The target was the energy transducer TonB from an Acidobacteriota bacterium: MTGEDIRPALPIRGSDPQVNPWELHEEGDVIVEITVDEAGNVVDKKILSSMGLAIDRKVLLALETWHFHPATRDGIPIPSRQDVHYHFKPS

The starting design was a 94-residue minibinder: SRLRREAIAAAKRAVREDSPEAIEEAREAIRRWLEEMGFGYHYMRLLDEPSLEDMREAAEIISEYVPESMRDREFRMFIRTLLGFFARRRRERQ

Predicted starting complex, target first:
Amino acid sequence: MTGEDIRPALPIRGSDPQVNPWELHEEGDVIVEITVDEAGNVVDKKILSSMGLAIDRKVLLALETWHFHPATRDGIPIPSRQDVHYHFKPS
Amino acid sequence: SRLRREAIAAAKRAVREDSPEAIEEAREAIRRWLEEMGFGYHYMRLLDEPSLEDMREAAEIISEYVPESMRDREFRMFIRTLLGFFARRRRERQ
Repeated sequence: MTGEDIRPALPIRGSDPQVNPWELHEEGDVIVEITVDEAGNVVDKKILSSMGLAIDRKVLLALETWHFHPATRDGIPIPSRQDVHYHFKPS
Repeated sequence: SRLRREAIAAAKRAVREDSPEAIEEAREAIRRWLEEMGFGYHYMRLLDEPSLEDMREAAEIISEYVPESMRDREFRMFIRTLLGFFARRRRERQ
């Protein structure tokens, strides 16, 4: 068994970040590396690209609400790391 | 939205037909939906970087995992996660 059939963790449900309009001064991206365990829970988060502490915190809080189908190797749930990209634009 | 349903349908067609043309149509249907949802240039680039083979895989994943009832909000996160997966895989292969 080689583990050749890898499927990523895929979201089921969760909430969007609660970012207020006055917090957005420039267009940009927050990129987070998440770790999803075999049960589909987000168990770690690492900011890869920041828009500042206030916006980053809102993104991290939203990611805590998400549940995933776990990643699988040959149909067997495995822990995984994936990047999630949030784009924000001033209104 | 209509464009979400069109993107899902194009993904299913790409899996069924398994041709370069159908796979590229799925990429373009996703692009149109991304534009409607206000995604920035970063995501447009992330959608263009996957190879034909990666886009075939993306279409398979969408076809398998995305129910017809999925709303735009959930589909946004799904596409974020999927494009992030391929971007990360490209980084790790370098």

The site consisted mostly of strands and loops. Binder helix 3 lay against the target's Asp29, His85 and His87, and helix 4 met its Arg7, Pro8 and Leu10. Helix 5 covered the target's Pro11, Trp66 and Val84, with salt bridges to Asp16, Glu33 and Asp83. None of these binders was made or tested, so every structure and outcome is a computed prediction.

Each variant was built on the baseline, the best design up to that point.

## Variant 1: H42F

The binder bearing H42F was predicted to underperform the baseline by a wide margin. His42, on helix 3, had packed against the target's Asp29 and His85 and hydrogen-bonded to the latter. Phenylalanine lay against target residues His85, Tyr86 and His87, but its ring cannot form that bond. The binder's Tyr43 also lost its hold on the target's His85 backbone, suggesting that polar pairing mattered here.

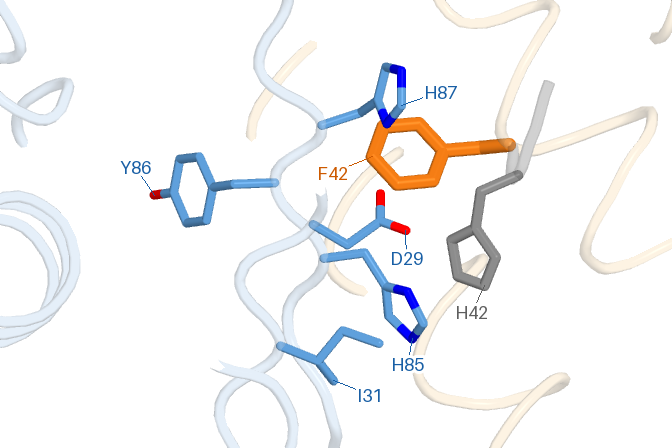
H42F near target Asp29, His85, Tyr86 and His87, with the old side chain gray, the new one orange and target residues blue. Here and below, any dashes link polar atoms that lie close in one sampled model; the description keeps to bonds found in a majority of the models.

## Variant 2: G40R/R91Y

With G40R/R91Y, predicted affinity diminished. Replacing a loop glycine, Arg40 formed a salt bridge with the target's Glu27 but also approached its positively charged Lys89. On helix 5, Tyr91 gave up the arginine's salt bridge to target Asp83. Either the repulsion or the lost bridge could have offset the gain.

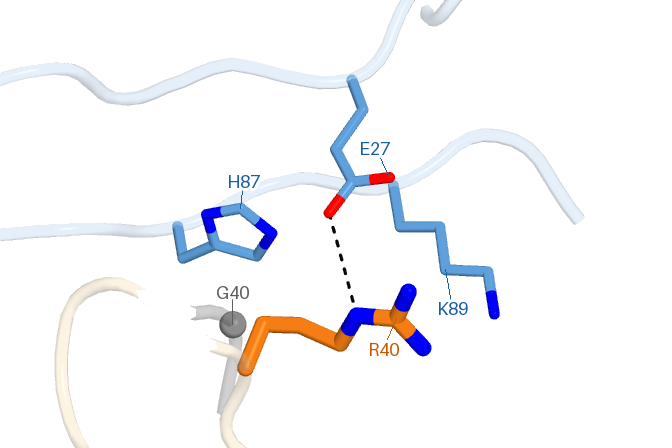
G40R near target Glu27, His87 and Lys89.

## Variant 3: R76M/T81W

Recognition of the target was expected to deteriorate sharply with R76M/T81W, both on helix 5. Uncharged Met76 could not keep the salt bridge to target Asp16. Thr81 had rested on the target's Pro11, whereas the much larger tryptophan met Pro8 and Gln82. The binder's His42 and Glu60 lost contacts too, so the disturbance seemed to spread.

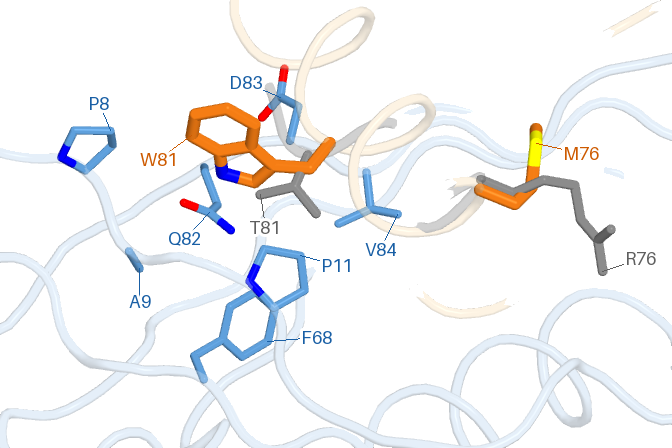
R76M/T81W, with target Pro8, Pro11 and Gln82 among the residues drawn.

## Variant 4: I61E

The computed effect of I61E was strongly unfavorable for binding. Ile61, on helix 4, had nestled against the target's Arg7, Pro8 and Leu10, and with glutamate the complex could not be modelled reliably. Despite the nearby arginine, burying a charge against proline and leucine was probably costly.

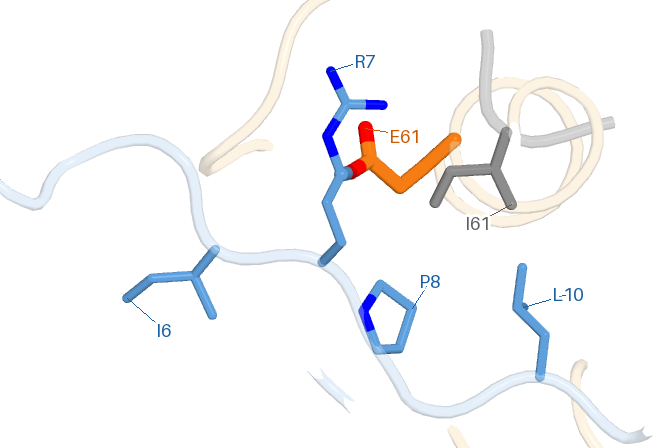
I61E near target Ile6, Arg7, Pro8 and Leu10.

## Variant 5: Y65L/F85M

The Y65L/F85M binder fell short of the baseline in the prediction. On helix 4, Leu65 kept the tyrosine's contact with target Leu10 but no longer reached His69. On helix 5, Met85 left the target's Pro8, which the phenylalanine had covered. Broad aromatic faces may have suited these surfaces better, though neither substitution was tried alone.

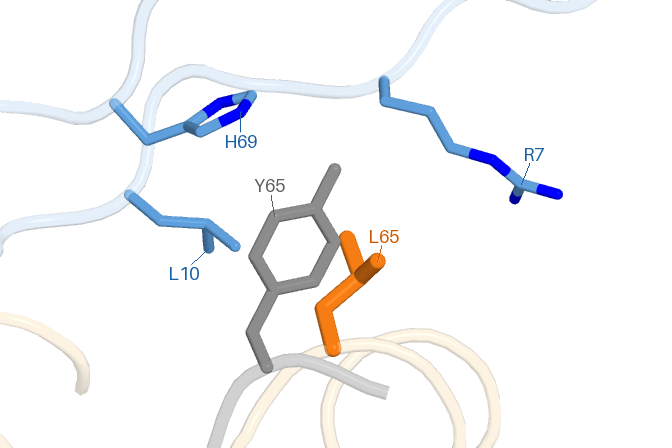
Y65L near target Arg7, Leu10 and His69.

## Variant 6: F78W

Modelled affinity declined with F78W. Both the old and new rings, on helix 5, packed against the target's Leu10 and Pro11, so the contacts did not explain the result.

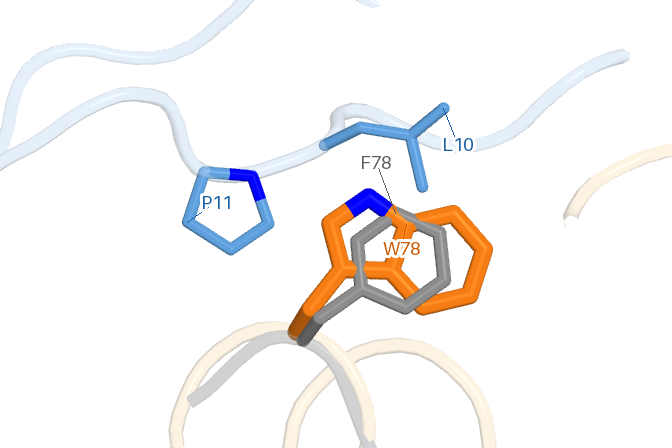
F78W beside target Leu10 and Pro11.

## Variant 7: I61H/E74K

Making I61H/E74K was predicted to impair recognition severely, and no dependable binding arrangement emerged. The binder's Glu74 had only grazed target Ile12, while Ile61 had been well packed. As with I61E, a polar group at position 61 may have been to blame, but the charge reversal at 74 could have contributed.

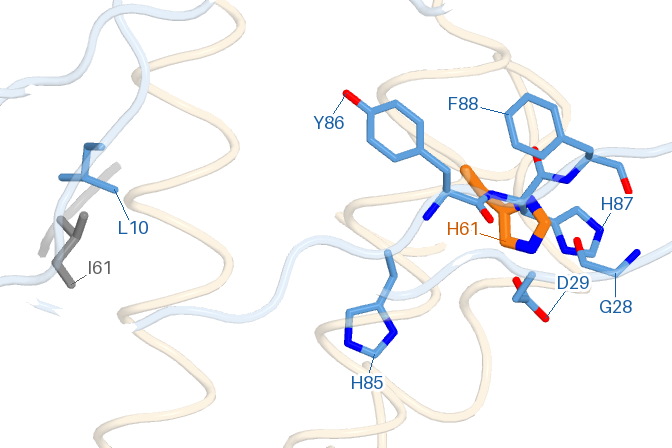
I61H, with the variant laid onto the earlier design's pose and target Leu10, Asp29, His85 and His87 among the residues drawn.

## Variant 8: F39W/Y43E

F39W/Y43E was computed to be roughly neutral for binding. Neither ring at binder loop position 39 held the target steadily. On helix 3, Glu43 lost the tyrosine's packing on target His85 and His87 and its hydrogen bond to the His85 backbone. The binder's Arg80 gained packing on that same His85, perhaps compensating. The baseline was kept.

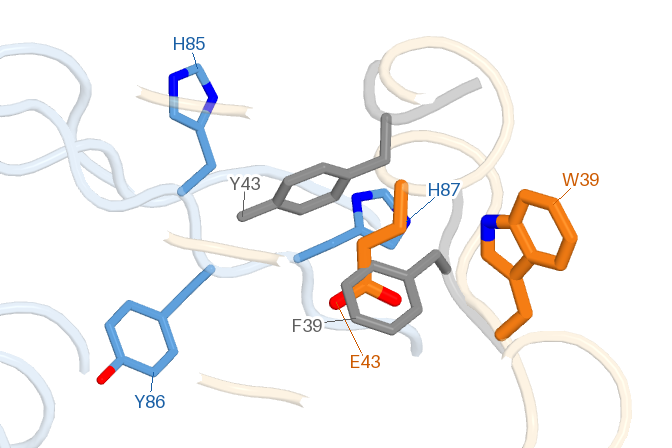
F39W/Y43E near target His85, Tyr86 and His87.

## Variant 9: E64Q/T81V

The binder carrying E64Q/T81V was predicted to trail the baseline. Neutral Gln64, on helix 4, lost the glutamate's salt bridge to target Arg7. Val81, though similar in size to threonine, met the target's Gln82 instead of Pro11. The missing charge pair and the altered packing were both plausible causes.

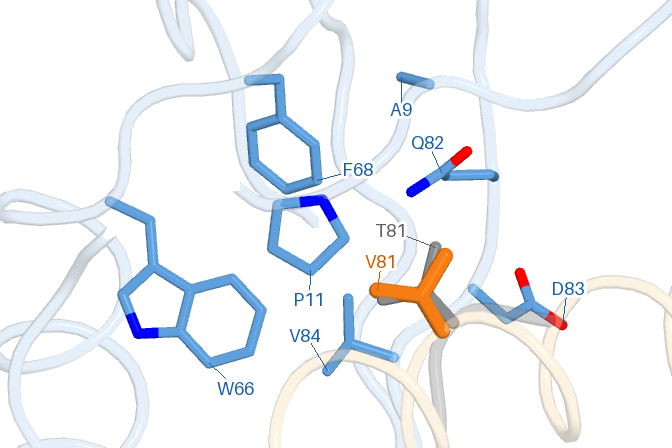
T81V near target Pro11, Gln82 and Val84.

## Variant 10: E28A/R80I

Predicted affinity improved with E28A/R80I. Position 28, on helix 2, made no lasting target contact either way. On helix 5, Arg80 had packed on the target's Val84 and Tyr86 and hydrogen-bonded to its His85 backbone, while isoleucine merely brushed His85.

Elsewhere, the binder's Tyr65 gained a hydrogen bond to target Arg7, and its Met70 and Glu74 reached target Ile12 and Arg13. However, binder residues His42 and Tyr43 lost their hydrogen bonds to target His85. This mixed exchange did not clearly explain the gain. Both substitutions were carried into the new baseline.

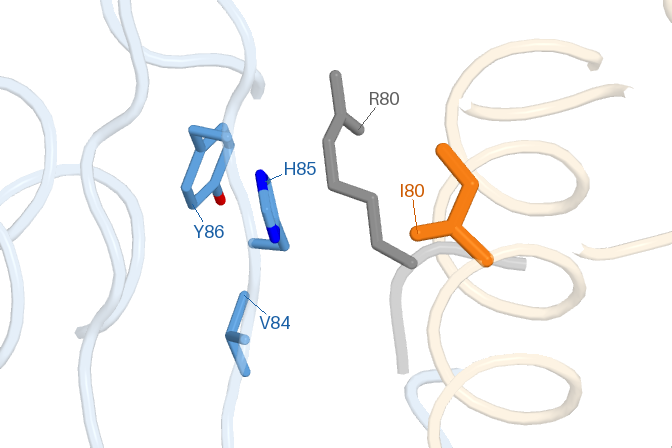
R80I near target Val84, His85 and Tyr86.

## Variant 11: Y43H

Recognition was expected to improve greatly with Y43H. In this baseline, the binder's Tyr43 had packed only on target His87. Histidine kept that contact, added packing on target His85 and hydrogen-bonded to its backbone.

The binder's His42 regained its hold on target Asp29 and His85, and its Phe39 settled against target His87, although the previous variant's new contacts disappeared. The smaller polar ring may have let helix 3 sit more snugly on the strand. Y43H joined the baseline.

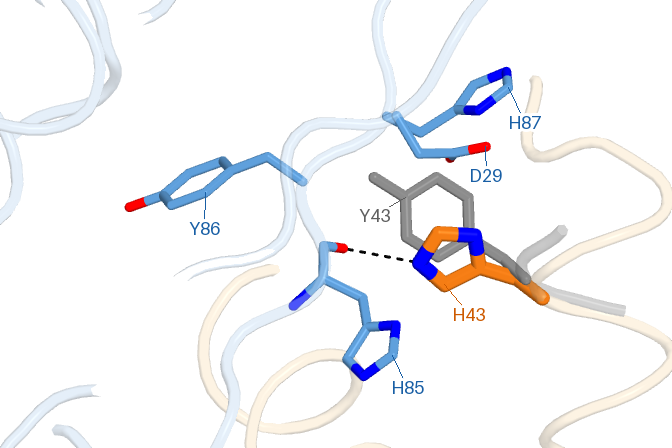
Y43H near target Asp29, His85, Tyr86 and His87, with the old binder laid onto the new pose.

## Variant 12: F39N/H42K

The modelled effect of F39N/H42K was highly unfavorable. Asn39 lost the phenylalanine's packing on target His87, and Lys42 lost the histidine's contacts with target Asp29 and His85. The binder shifted, pulling its His43 and Leu46 away from the target's His85. Flexible lysine may have been a poor replacement for a compact polar ring, though Asn39 could have shared the blame.

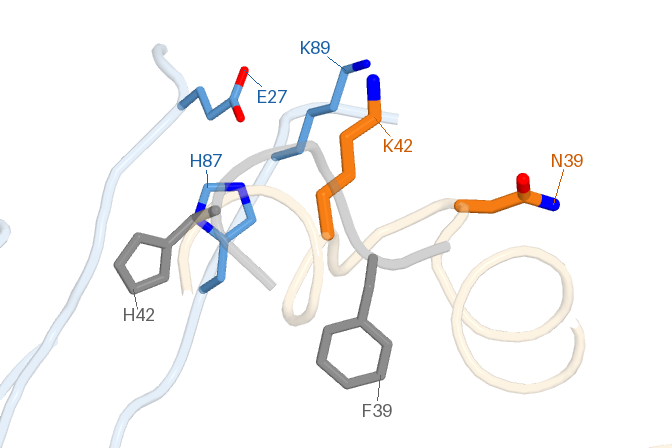
F39N/H42K near target Glu27, His87 and Lys89, with the old binder laid onto the new pose.

## Variant 13: M70F/M77Q

The M70F/M77Q binder was predicted to perform far below the baseline. Phe70, in a loop, added a contact with target Ile12. On helix 5, Met77 had lain among the target's Pro11, Trp66, Val84 and Tyr86, and glutamine kept all but Val84. A polar amide probably suited this nonpolar patch poorly. The binder's His42 and His43 also lost their hydrogen bonds to target His85.

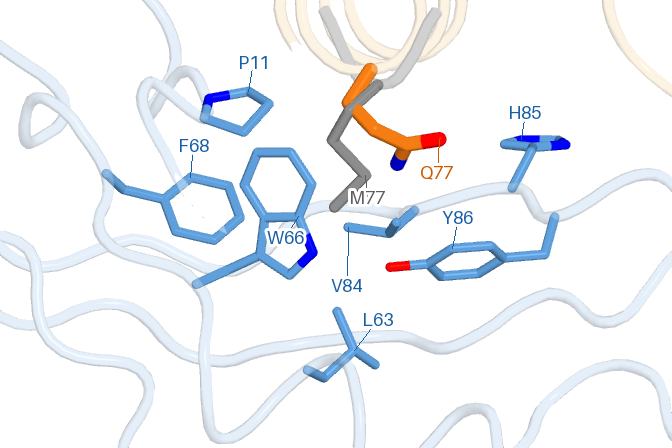
M77Q among target Pro11, Trp66, Val84 and Tyr86.

## Variant 14: F39T/L46H

Computed affinity dropped steeply with F39T/L46H. Thr39 scarcely reached the target's His87, where phenylalanine had packed. On helix 3, His46 lost the leucine's contact with target His85, and the binder's His42 lost its hydrogen bond there too. Both substitutions removed nonpolar cover from the target's histidines, a likely cost.

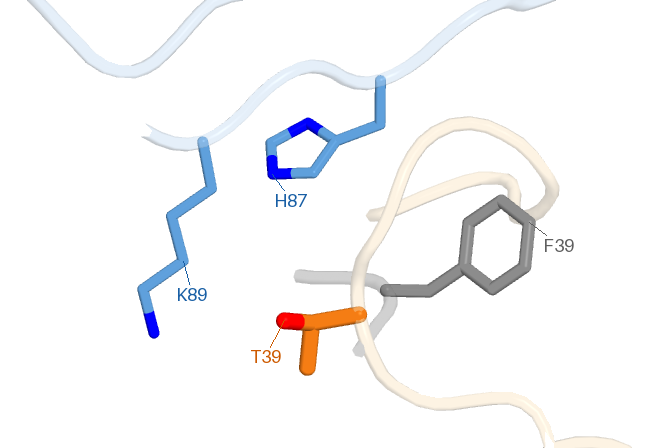
F39T near target His87 and Lys89.

## Variant 15: L46T

L46T alone was expected to weaken recognition greatly. The shorter threonine made only glancing contact with target His85, and the binder's His42 and His43 both lost their hydrogen bonds to it. As with L46H, the loss of leucine's packing seemed to loosen the neighboring polar contacts.

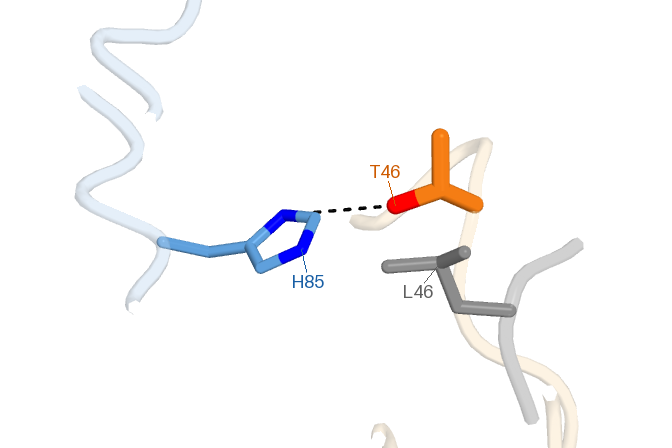
L46T beside target His85.

## Variant 16: E60K/L82I

E60K/L82I was predicted to be very unfavorable for binding. On helix 4, Lys60 abandoned the glutamate's salt bridge to target Arg7. Position 82, on helix 5, touched the target only lightly with either side chain. The charge reversal was the likelier cause, but it was not isolated.

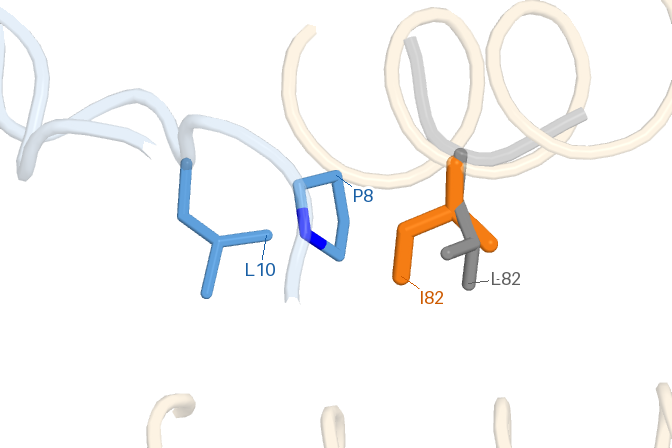
L82I near target Pro8 and Leu10.

## What this target wants

The best design overall, E28A/Y43H/R80I, was predicted to bind far better than the start, with a confidently modelled interface: SRLRREAIAAAKRAVREDSPEAIEEARAAIRRWLEEMGFGYHHMRLLDEPSLEDMREAAEIISEYVPESMRDREFRMFIITLLGFFARRRRERQ

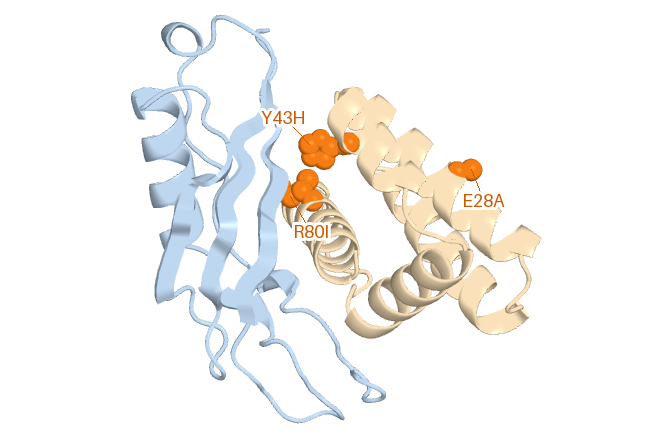
The whole final complex, with the target pale blue, the binder pale orange and side chains that differ from the start as orange spheres.

Around the target's His85 and His87, the predictions favored compact hydrogen-bonding histidines at binder positions 42 and 43, supported by nonpolar Leu46 and Phe39. In the final complex, the binder's Ile80 also packed along the target's Val84, His85 and Tyr86.

Against the target's Pro8, Leu10, Pro11 and Trp66, they favored keeping the binder's Ile61, Tyr65, Met77, Phe78 and Phe85, with small Thr81 alongside. They also favored complementary charges, though mostly on evidence from paired substitutions: binder Glu60 and Glu64 facing target Arg7, and binder Arg76, Arg88 and Arg91 facing target Asp16, Glu33 and Asp83.

The predictions argued against polar side chains at binder positions 46, 61 and 77, tryptophan at 78 or 81, and the loss of His42 or existing salt bridges.